Researcher: The starting design is a 70-residue minibinder against the SOS response-associated peptidase from Persicobacter.

Target: MCYHVNVNTNGKQISDQFDLSIPLGFHFPPIHHQSGFDFPQLPITTHQGVLQLASWGLVPEWVKSPDQAMSMKSATLNARAESIFQKPAFAESMVNRRCLVFLTGFFEWQAVGKNKYPFFIHCPERPIIPMAGIFSHDPLKISTNEKDMTFSIVTVQANALMSKIHNTKQRMPLILKDDQLSAWMAPESSQKTLKSLMLPYDGPMKAHSVKLRLQQGRFVNEATATDRVDYPALAFKQGRLF

Starting binder: MLDPEEREQFFALLNSFERAAKRIGDDETVKLVEYAKKSDDDEIIKEVVKVLSKKFKGNGSIKFLLESFL

Predicted starting complex, target first:
């Protein structure tokens, strides 16, 4: 599942690429590597075309207690396309609260024997990648003190590349093509239309192995997170994947 | 030994067990979770997660979290 992201861009670059409005004072620091289990704020947009920050870890509007909301956030980082319309946590958001989540890449681990090796995955001709998301308003505002939007990233079955990298679970984020963005976000889109978009991305993708650093049990947001690191075990056992 | 991704998932479960235990006043489970989190022993963390997943199998939020890791 997609829990680890790279958002090494800025509001101007996102808004220029996707023709969005930027609120005054909008900014966020570069994200070289961030775990979703920290429930970070990431840049999103809705059909209204305004770039905004929202908290990763969707809290449904029907949640009435802070404890329930906190318990759900770790389970709502991803929403599997295969069950998204049936899950109580996601079903209402799928009606008319869809969004784009803007990344510049993501990380995933490949299992080789008893070990796992992290890879950075990106689209070489799409520096900013729109992921299909759903959002909700957090009525308790536990995820943010000023803005109540929370989101989940939709996931699908892995494509050929991601089947080899994410070989344990074979999942990937739902990456949308530019001509699919409006249909995903449009409130009136039918369930049939939305299901037709829930396919593994078939455009160009690249991946390389990296070294992700832990400090005191937490991942470190360091600029070297996307730097290529070669592992002898990958060269010997599987060759270069890409 | 737990890899870093598995460790994140196990800590998410431990936090959910702790919240559920606090809600029902189960102080022994709260202490067990705190012990597991403070340990530097992956086998203790694995065993505590195994025991408490069974104990809380009827909890909807914990069930949803377990399913999200599959």
């Amino acid at each position: 599942m997609c829990y680890h992201v790279n958002v090494n861009t800025n509001g101007k670059q996102i808004s220029d690429q996707f023709d969005l409005s930027i609120p005054l004072g909008f900014h966020f620091p570069p994200i070289h590597h961030q775990s979703g289990f920290d429930f970070p704020q990431l840049p999103i947009t809705t059909h209204q075309g305004v770039l905004q920050l929202a908290s990763w870890g969707l809290v449904p509007e029907w949640v009435k207690s802070p404890d329930q909301a906190m318990s759900m956030k770790s389970a709502t980082l991803n929403a599997r396309a295969e069950s998204i319309f049936q899950k109580p946590a996601f079903a209402e958001s799928m009606v008319n609260r869809r969004c784009l989540v803007f990344l510049t890449g993501f990380f995933e681990w490949q299992a080789v024997g008893k070990n796992k090796y992290p890879f950075f995955i990106h689209c070489p001709e799409r520096p900013i990648i729109p992921m299909a998301g759903i959002f909700s308003h957090d009525p308790l505002k536990i995820s943010t003190n000023e803005k109540d939007m929370t989101f989940s990233i939709v996931t699908v079955q892995a494509n050929a590349l991601m089947s080899k990298i994410h070989n344990t679970k074979q999942r990937m984020p739902l990456i949308l093509k530019d001509d699919q963005l409006s249909a995903w976000m449009a409130p009136e889109s039918s369930q049939k239309t939305l299901k037709s978009l829930m396919l593994p991305y078939d455009g160009p993708m690249k991946a390389h192995s990296v070294k992700l650093r832990l400090q005191q049990g937490r991942f470190v947001n360091e600029a070297t997170a996307t730097d290529r690191v070669d592992y002898p075990a990958l060269a010997f056992k599987q060759g270069r994947l890409f | 030994m737990l890899d870093p991704e598995e460790r994140e998932q196990f800590f998410a479960l431990l936090n959910s067990f702790e919240r559920a235990a606090k809600r029902i006043g189960d102080d022994e489970t709260v202490k067990l979770v705190e012990y597991a989190k403070k340990s530097d022993d992956d086998e203790i963390i694995k065993e505590v997660v195994k025991v408490l997943s069974k104990k809380f199998k009827g909890n909807g939020s914990i069930k949803f979290l377990l399913e999200s890791f599959l």

How does it sit?

Modeller: The structures are computed, and every effect on binding is a calculated estimate, not a measurement. Two binder helices form most of the interface. In helix 1, P4 rests on target L214 and F219, E8 hydrogen-bonds to target H4 and S35, and R19 reaches target M70 and S71. In helix 4, F64 nestles among target M72, A75, T76, A89 and F90. Each mutant is compared with the template, the best design so far.

Researcher: Take L to K at position 65. This helix 4 leucine lies against target S74 and A75.

Modeller: It comes out far behind in the prediction. Lysine keeps A75 and hydrogen-bonds to target S71 and S74, but those bonds probably cannot repay the cost of stripping water from a charge.

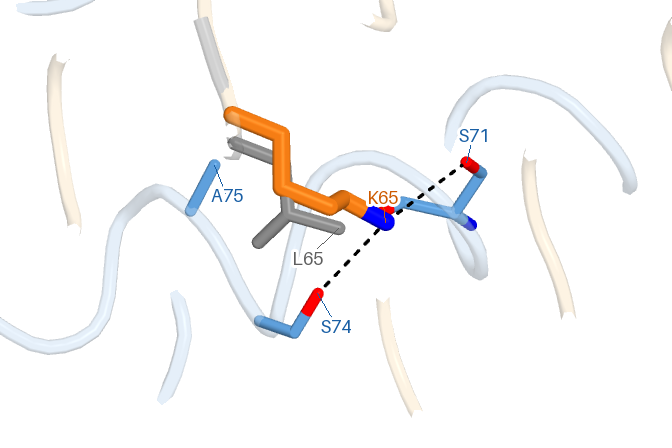
L to K at binder position 65, with the old side chain gray, the new one orange and target S71, S74 and A75 blue. Here and below, any dashes link polar atoms that lie close in one sampled model; the text counts only contacts that most of the models share.

Researcher: What about F to L at position 69? The ring touches target Y3 and F37, and the backbone hydrogen-bonds to target K169.

Modeller: This mutant comes out ahead in the prediction and becomes the template. Leucine keeps all those contacts. Binder E5 and E6 now form salt bridges with target K116 in place of binder D3, and binder Q9 meets target F37. The smaller side chain may let helix 1 settle better.

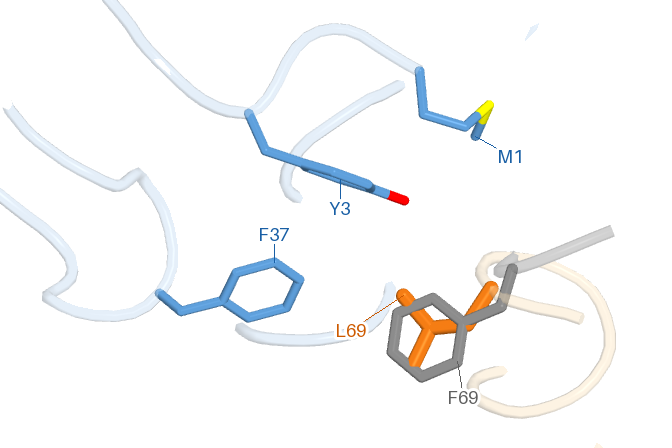
F to L at position 69, beside target Y3 and F37.

Researcher: And P to V at position 4, where proline contacts target L214 and F219?

Modeller: The prediction puts it behind. Valine keeps F219 but trades L214 for target W109, and binder E5 and E6 lose their bridges to K116. Proline's rigid ring may help position the start of helix 1.

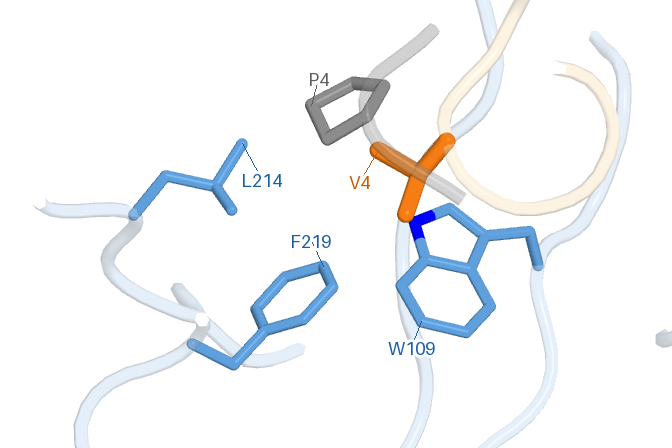
P to V at position 4, with target W109, L214 and F219.

Researcher: Consider K to A at position 46, in helix 3, where lysine makes no lasting contact with the target.

Modeller: It comes out level, so the template stands. Alanine makes no lasting contact either, which probably explains the indifference.

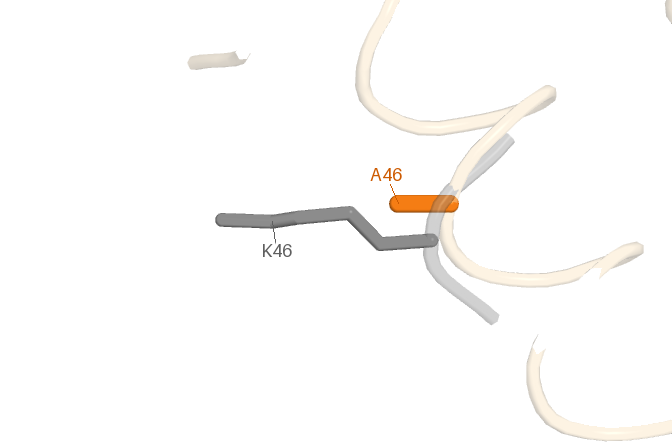
K to A at position 46, with no target residue near enough to draw.

Researcher: Now L to F at position 69 with L to A at position 70. L69 touches target Y3, F37 and K169, while the terminal L70 has no stable partner in this template.

Modeller: Together they finish level in the prediction, and neither is kept. F69 retains those contacts, and the A70 backbone hydrogen-bonds to target R80. Since phenylalanine fared less well at 69 before, a gain at 70 may be offsetting a loss.

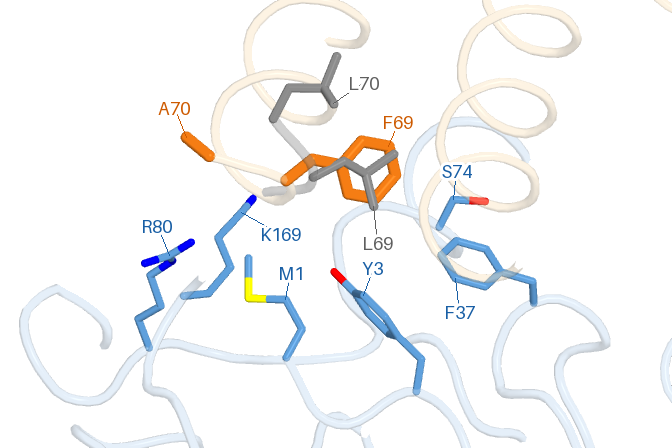
L to F at position 69 and L to A at position 70, near target Y3, F37, R80 and K169.

Researcher: How does S to W at position 68 fare? This helix 4 serine touches target A75, and its backbone hydrogen-bonds to target Y3.

Modeller: Far behind, in the prediction. Tryptophan keeps A75, loses the Y3 bond and reaches target F90, which binder F64 no longer touches. The bulky ring seems to crowd its neighbour.

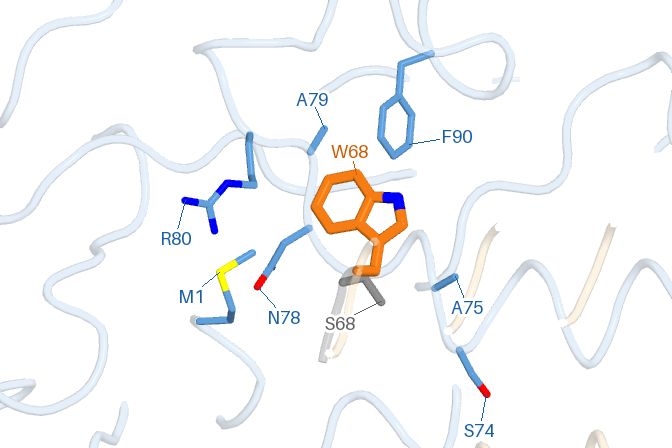
S to W at position 68, with target A75, R80 and F90.

Researcher: Suppose E to I at position 67 accompanies L to D at position 69. E67 forms a salt bridge with target K87, and L69 leans on target Y3 and F37.

Modeller: The pair comes out far behind, and the binder's predicted placement is too uncertain to read contacts from. Removing a salt bridge could hurt, as could putting a charge against aromatic rings, but the effects cannot be separated.

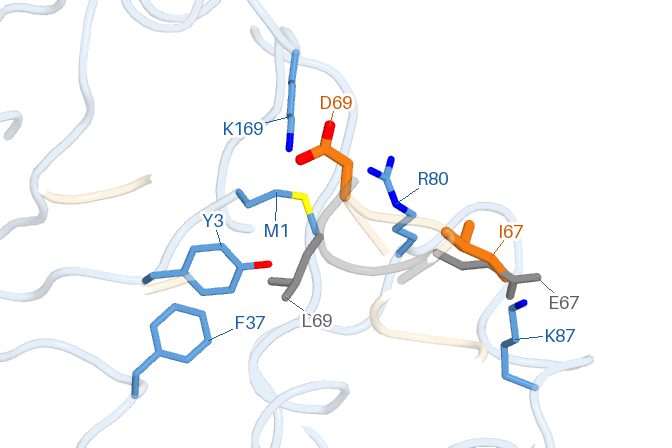
E to I at position 67 and L to D at position 69, overlaid on the earlier pose near target Y3, F37 and K87.

Researcher: What of S to N at position 61, in helix 4? Serine only grazes target Q68, S71 and M72.

Modeller: The prediction has it level with the template. Asparagine just brushes Q68 and M72, apparently adding too little to matter.

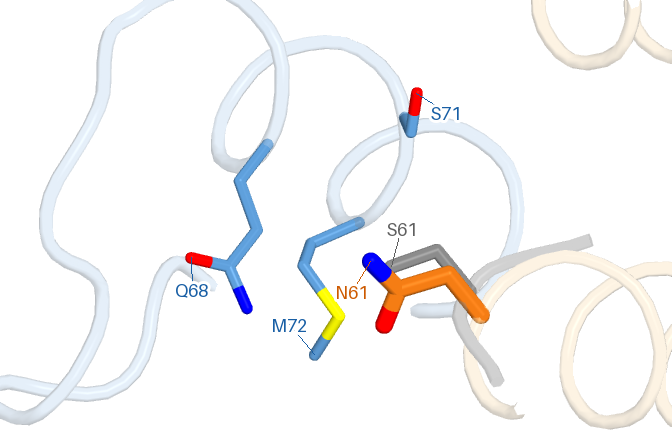
S to N at position 61, near target Q68, S71 and M72.

Researcher: Then combine S to N at position 61 with S to M at position 68, the residue touching target Y3 and A75.

Modeller: That also comes out level, and the template stays. N61 remains marginal, while M68 touches A75 without the Y3 bond. Losing that bond therefore seems tolerable, which points to tryptophan's rigid bulk as the earlier problem.

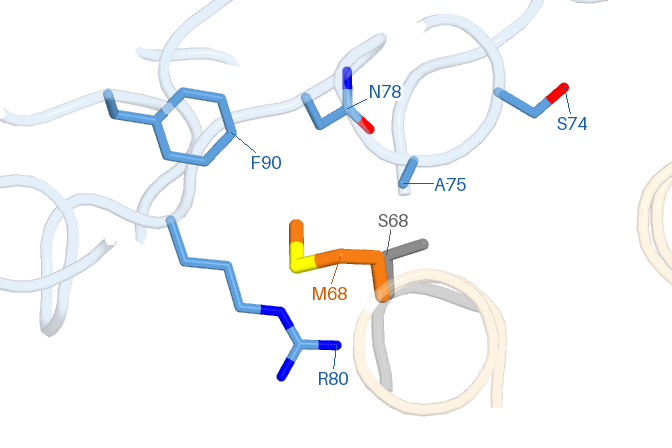
S to M at position 68, with target S74, A75 and F90.

Researcher: And L to A at position 70 alone? That leucine still lacks a steady partner.

Modeller: Ahead in the prediction, so A70 joins L69 in the template. Its backbone hydrogen-bonds to target R80. The starting design made that bond with leucine, so alanine is not essential for it, but a small side chain may help the chain end settle there.

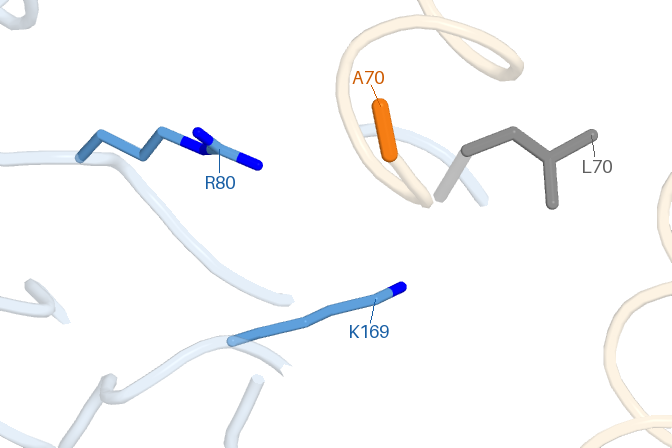
L to A at position 70, beside target R80 and K169.

Researcher: Take R to K at position 19 with L to I at position 69. R19 lies along target D67 and M70 and hydrogen-bonds to S71; L69 contacts target Y3, F37 and K169.

Modeller: This mutant falls far behind in the prediction. The shorter lysine only skims D67 and S71. Isoleucine, branched nearer the backbone, keeps the K169 bond but loses both aromatic partners. Either loss could be responsible.

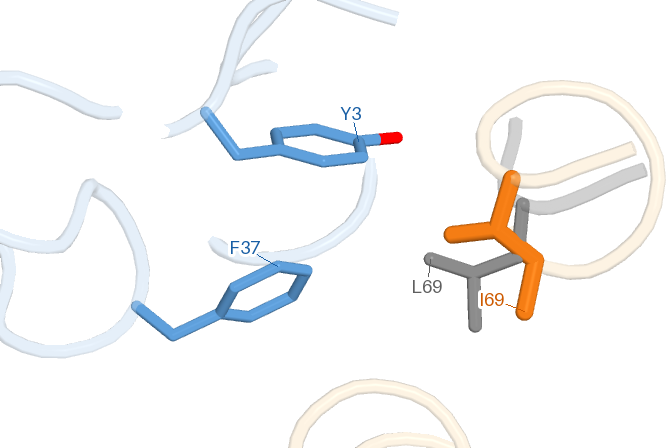
L to I at position 69, with target Y3 and F37.

Researcher: How does P to V at position 4 do on this template? Proline still rests on target L214 and F219.

Modeller: Again it comes out behind. Valine keeps both partners this time, so losing L214 cannot be the whole explanation. Both valine mutants lose binder E6's bridge to target K116 and bring binder E5 near the like-charged target E108, suggesting that proline helps orient these glutamates.

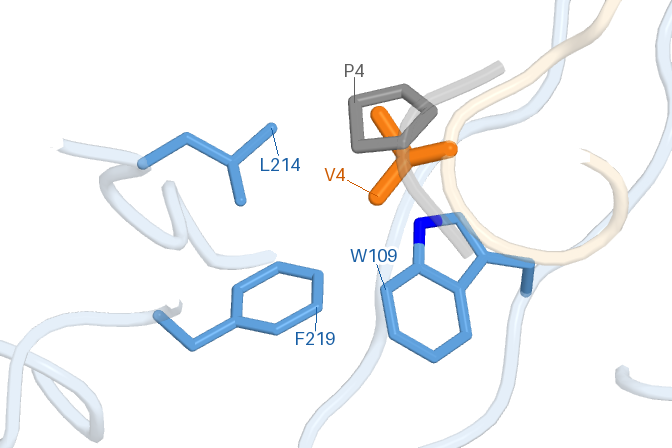
P to V at position 4, near target W109, L214 and F219.

Researcher: What about L to M at position 65, where leucine covers target S74 and A75?

Modeller: The prediction places it far behind. Methionine keeps A75 but swaps S74 for target S71, and binder S68 and L69 lose their contacts with target Y3. Being nonpolar is apparently not enough here; leucine's shape may seat the end of helix 4.

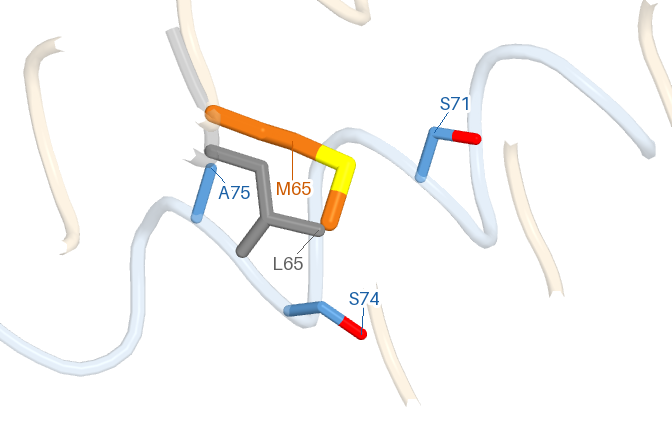
L to M at position 65, with target S71, S74 and A75.

Researcher: Consider Q to Y at position 9 with L to Y at position 65. Q9, in helix 1, touches target F37, and L65 touches target S74 and A75.

Modeller: They come out far behind in the prediction. Both tyrosines keep the old contacts and Y65 adds target S71, but the binder shifts and its F64 loses target A75. The earlier results make position 65 the likelier cause, though neither edit is isolated.

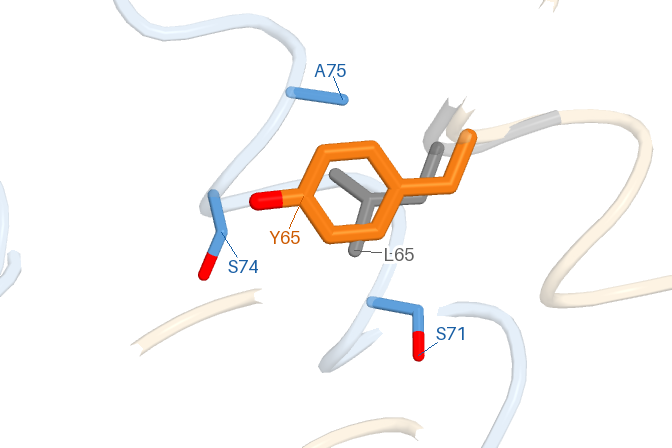
L to Y at position 65, with the old binder overlaid on the new pose beside target S71, S74 and A75.

Researcher: Now L to M at position 65 with A to L at position 70. L65 meets target S74 and A75, and A70 bonds to target R80.

Modeller: Far behind is where the prediction leaves it. M65 again trades S74 for S71, and L70 loses the R80 bond. Each substitution is the less favored choice on its own, so both probably contribute.

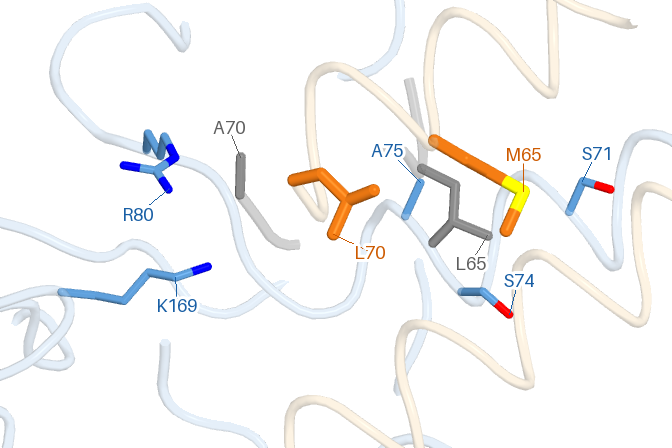
L to M at position 65 and A to L at position 70, near target S71, S74, A75 and R80.

Researcher: And D to S at position 3 with S to L at position 61? D3, just before helix 1, touches target K116, while S61 grazes target Q68, S71 and M72.

Modeller: This pair comes out ahead in the prediction and becomes the template. S3 still touches K116, and binder E6 now lies against that lysine too. L61 makes firm contact with Q68 and M72. Leucine may supply nonpolar packing that serine and asparagine lack, while removing D3's charge may leave K116 to the glutamates. Neither edit can take sole credit.

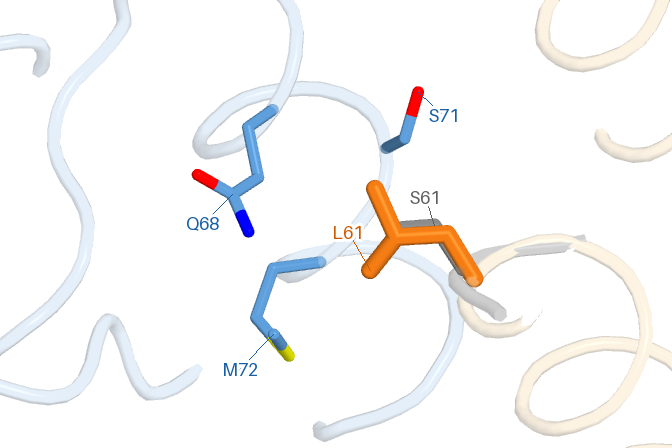
S to L at position 61, with target Q68, S71 and M72.

Researcher: Which design is best overall?

Modeller: That last template, carrying S3, L61, L69 and A70. It comes out far ahead of the start, with a confidently predicted interface.

Final binder: MLSPEEREQFFALLNSFERAAKRIGDDETVKLVEYAKKSDDDEIIKEVVKVLSKKFKGNGLIKFLLESLA

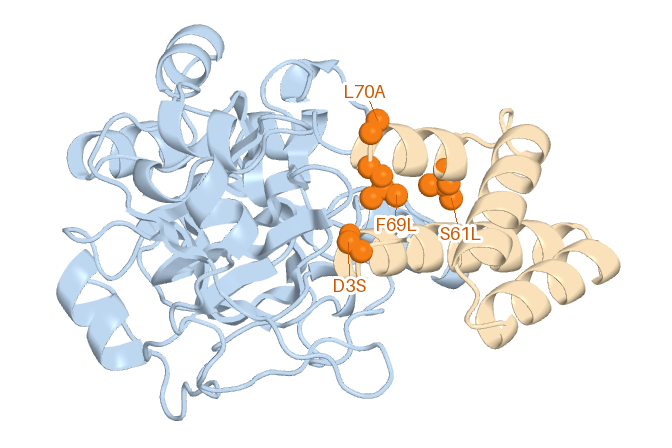
The final complex, with the target pale blue, the binder pale orange and side chains that differ from the start as orange spheres.

Researcher: So what does this target want from a binder?

Modeller: The predictions favor closely fitted nonpolar side chains on helix 4: leucine at 65 against target S74 and A75, leucine at 69 against target Y3 and F37, and a small alanine at 70 by target R80. Leucine at 61 is favored together with serine at 3. Binder F64 and E8 make extensive contacts, though neither is varied.

In helix 1, the predictions favor proline at 4, with E5 and E6 facing target K116. R19 and E67 are prudent to keep, although they change only alongside other edits. Avoid valine at 4, lysine or methionine at 65, and tryptophan at 68. Tyrosine at 65 and aspartate or isoleucine at 69 are also suspect.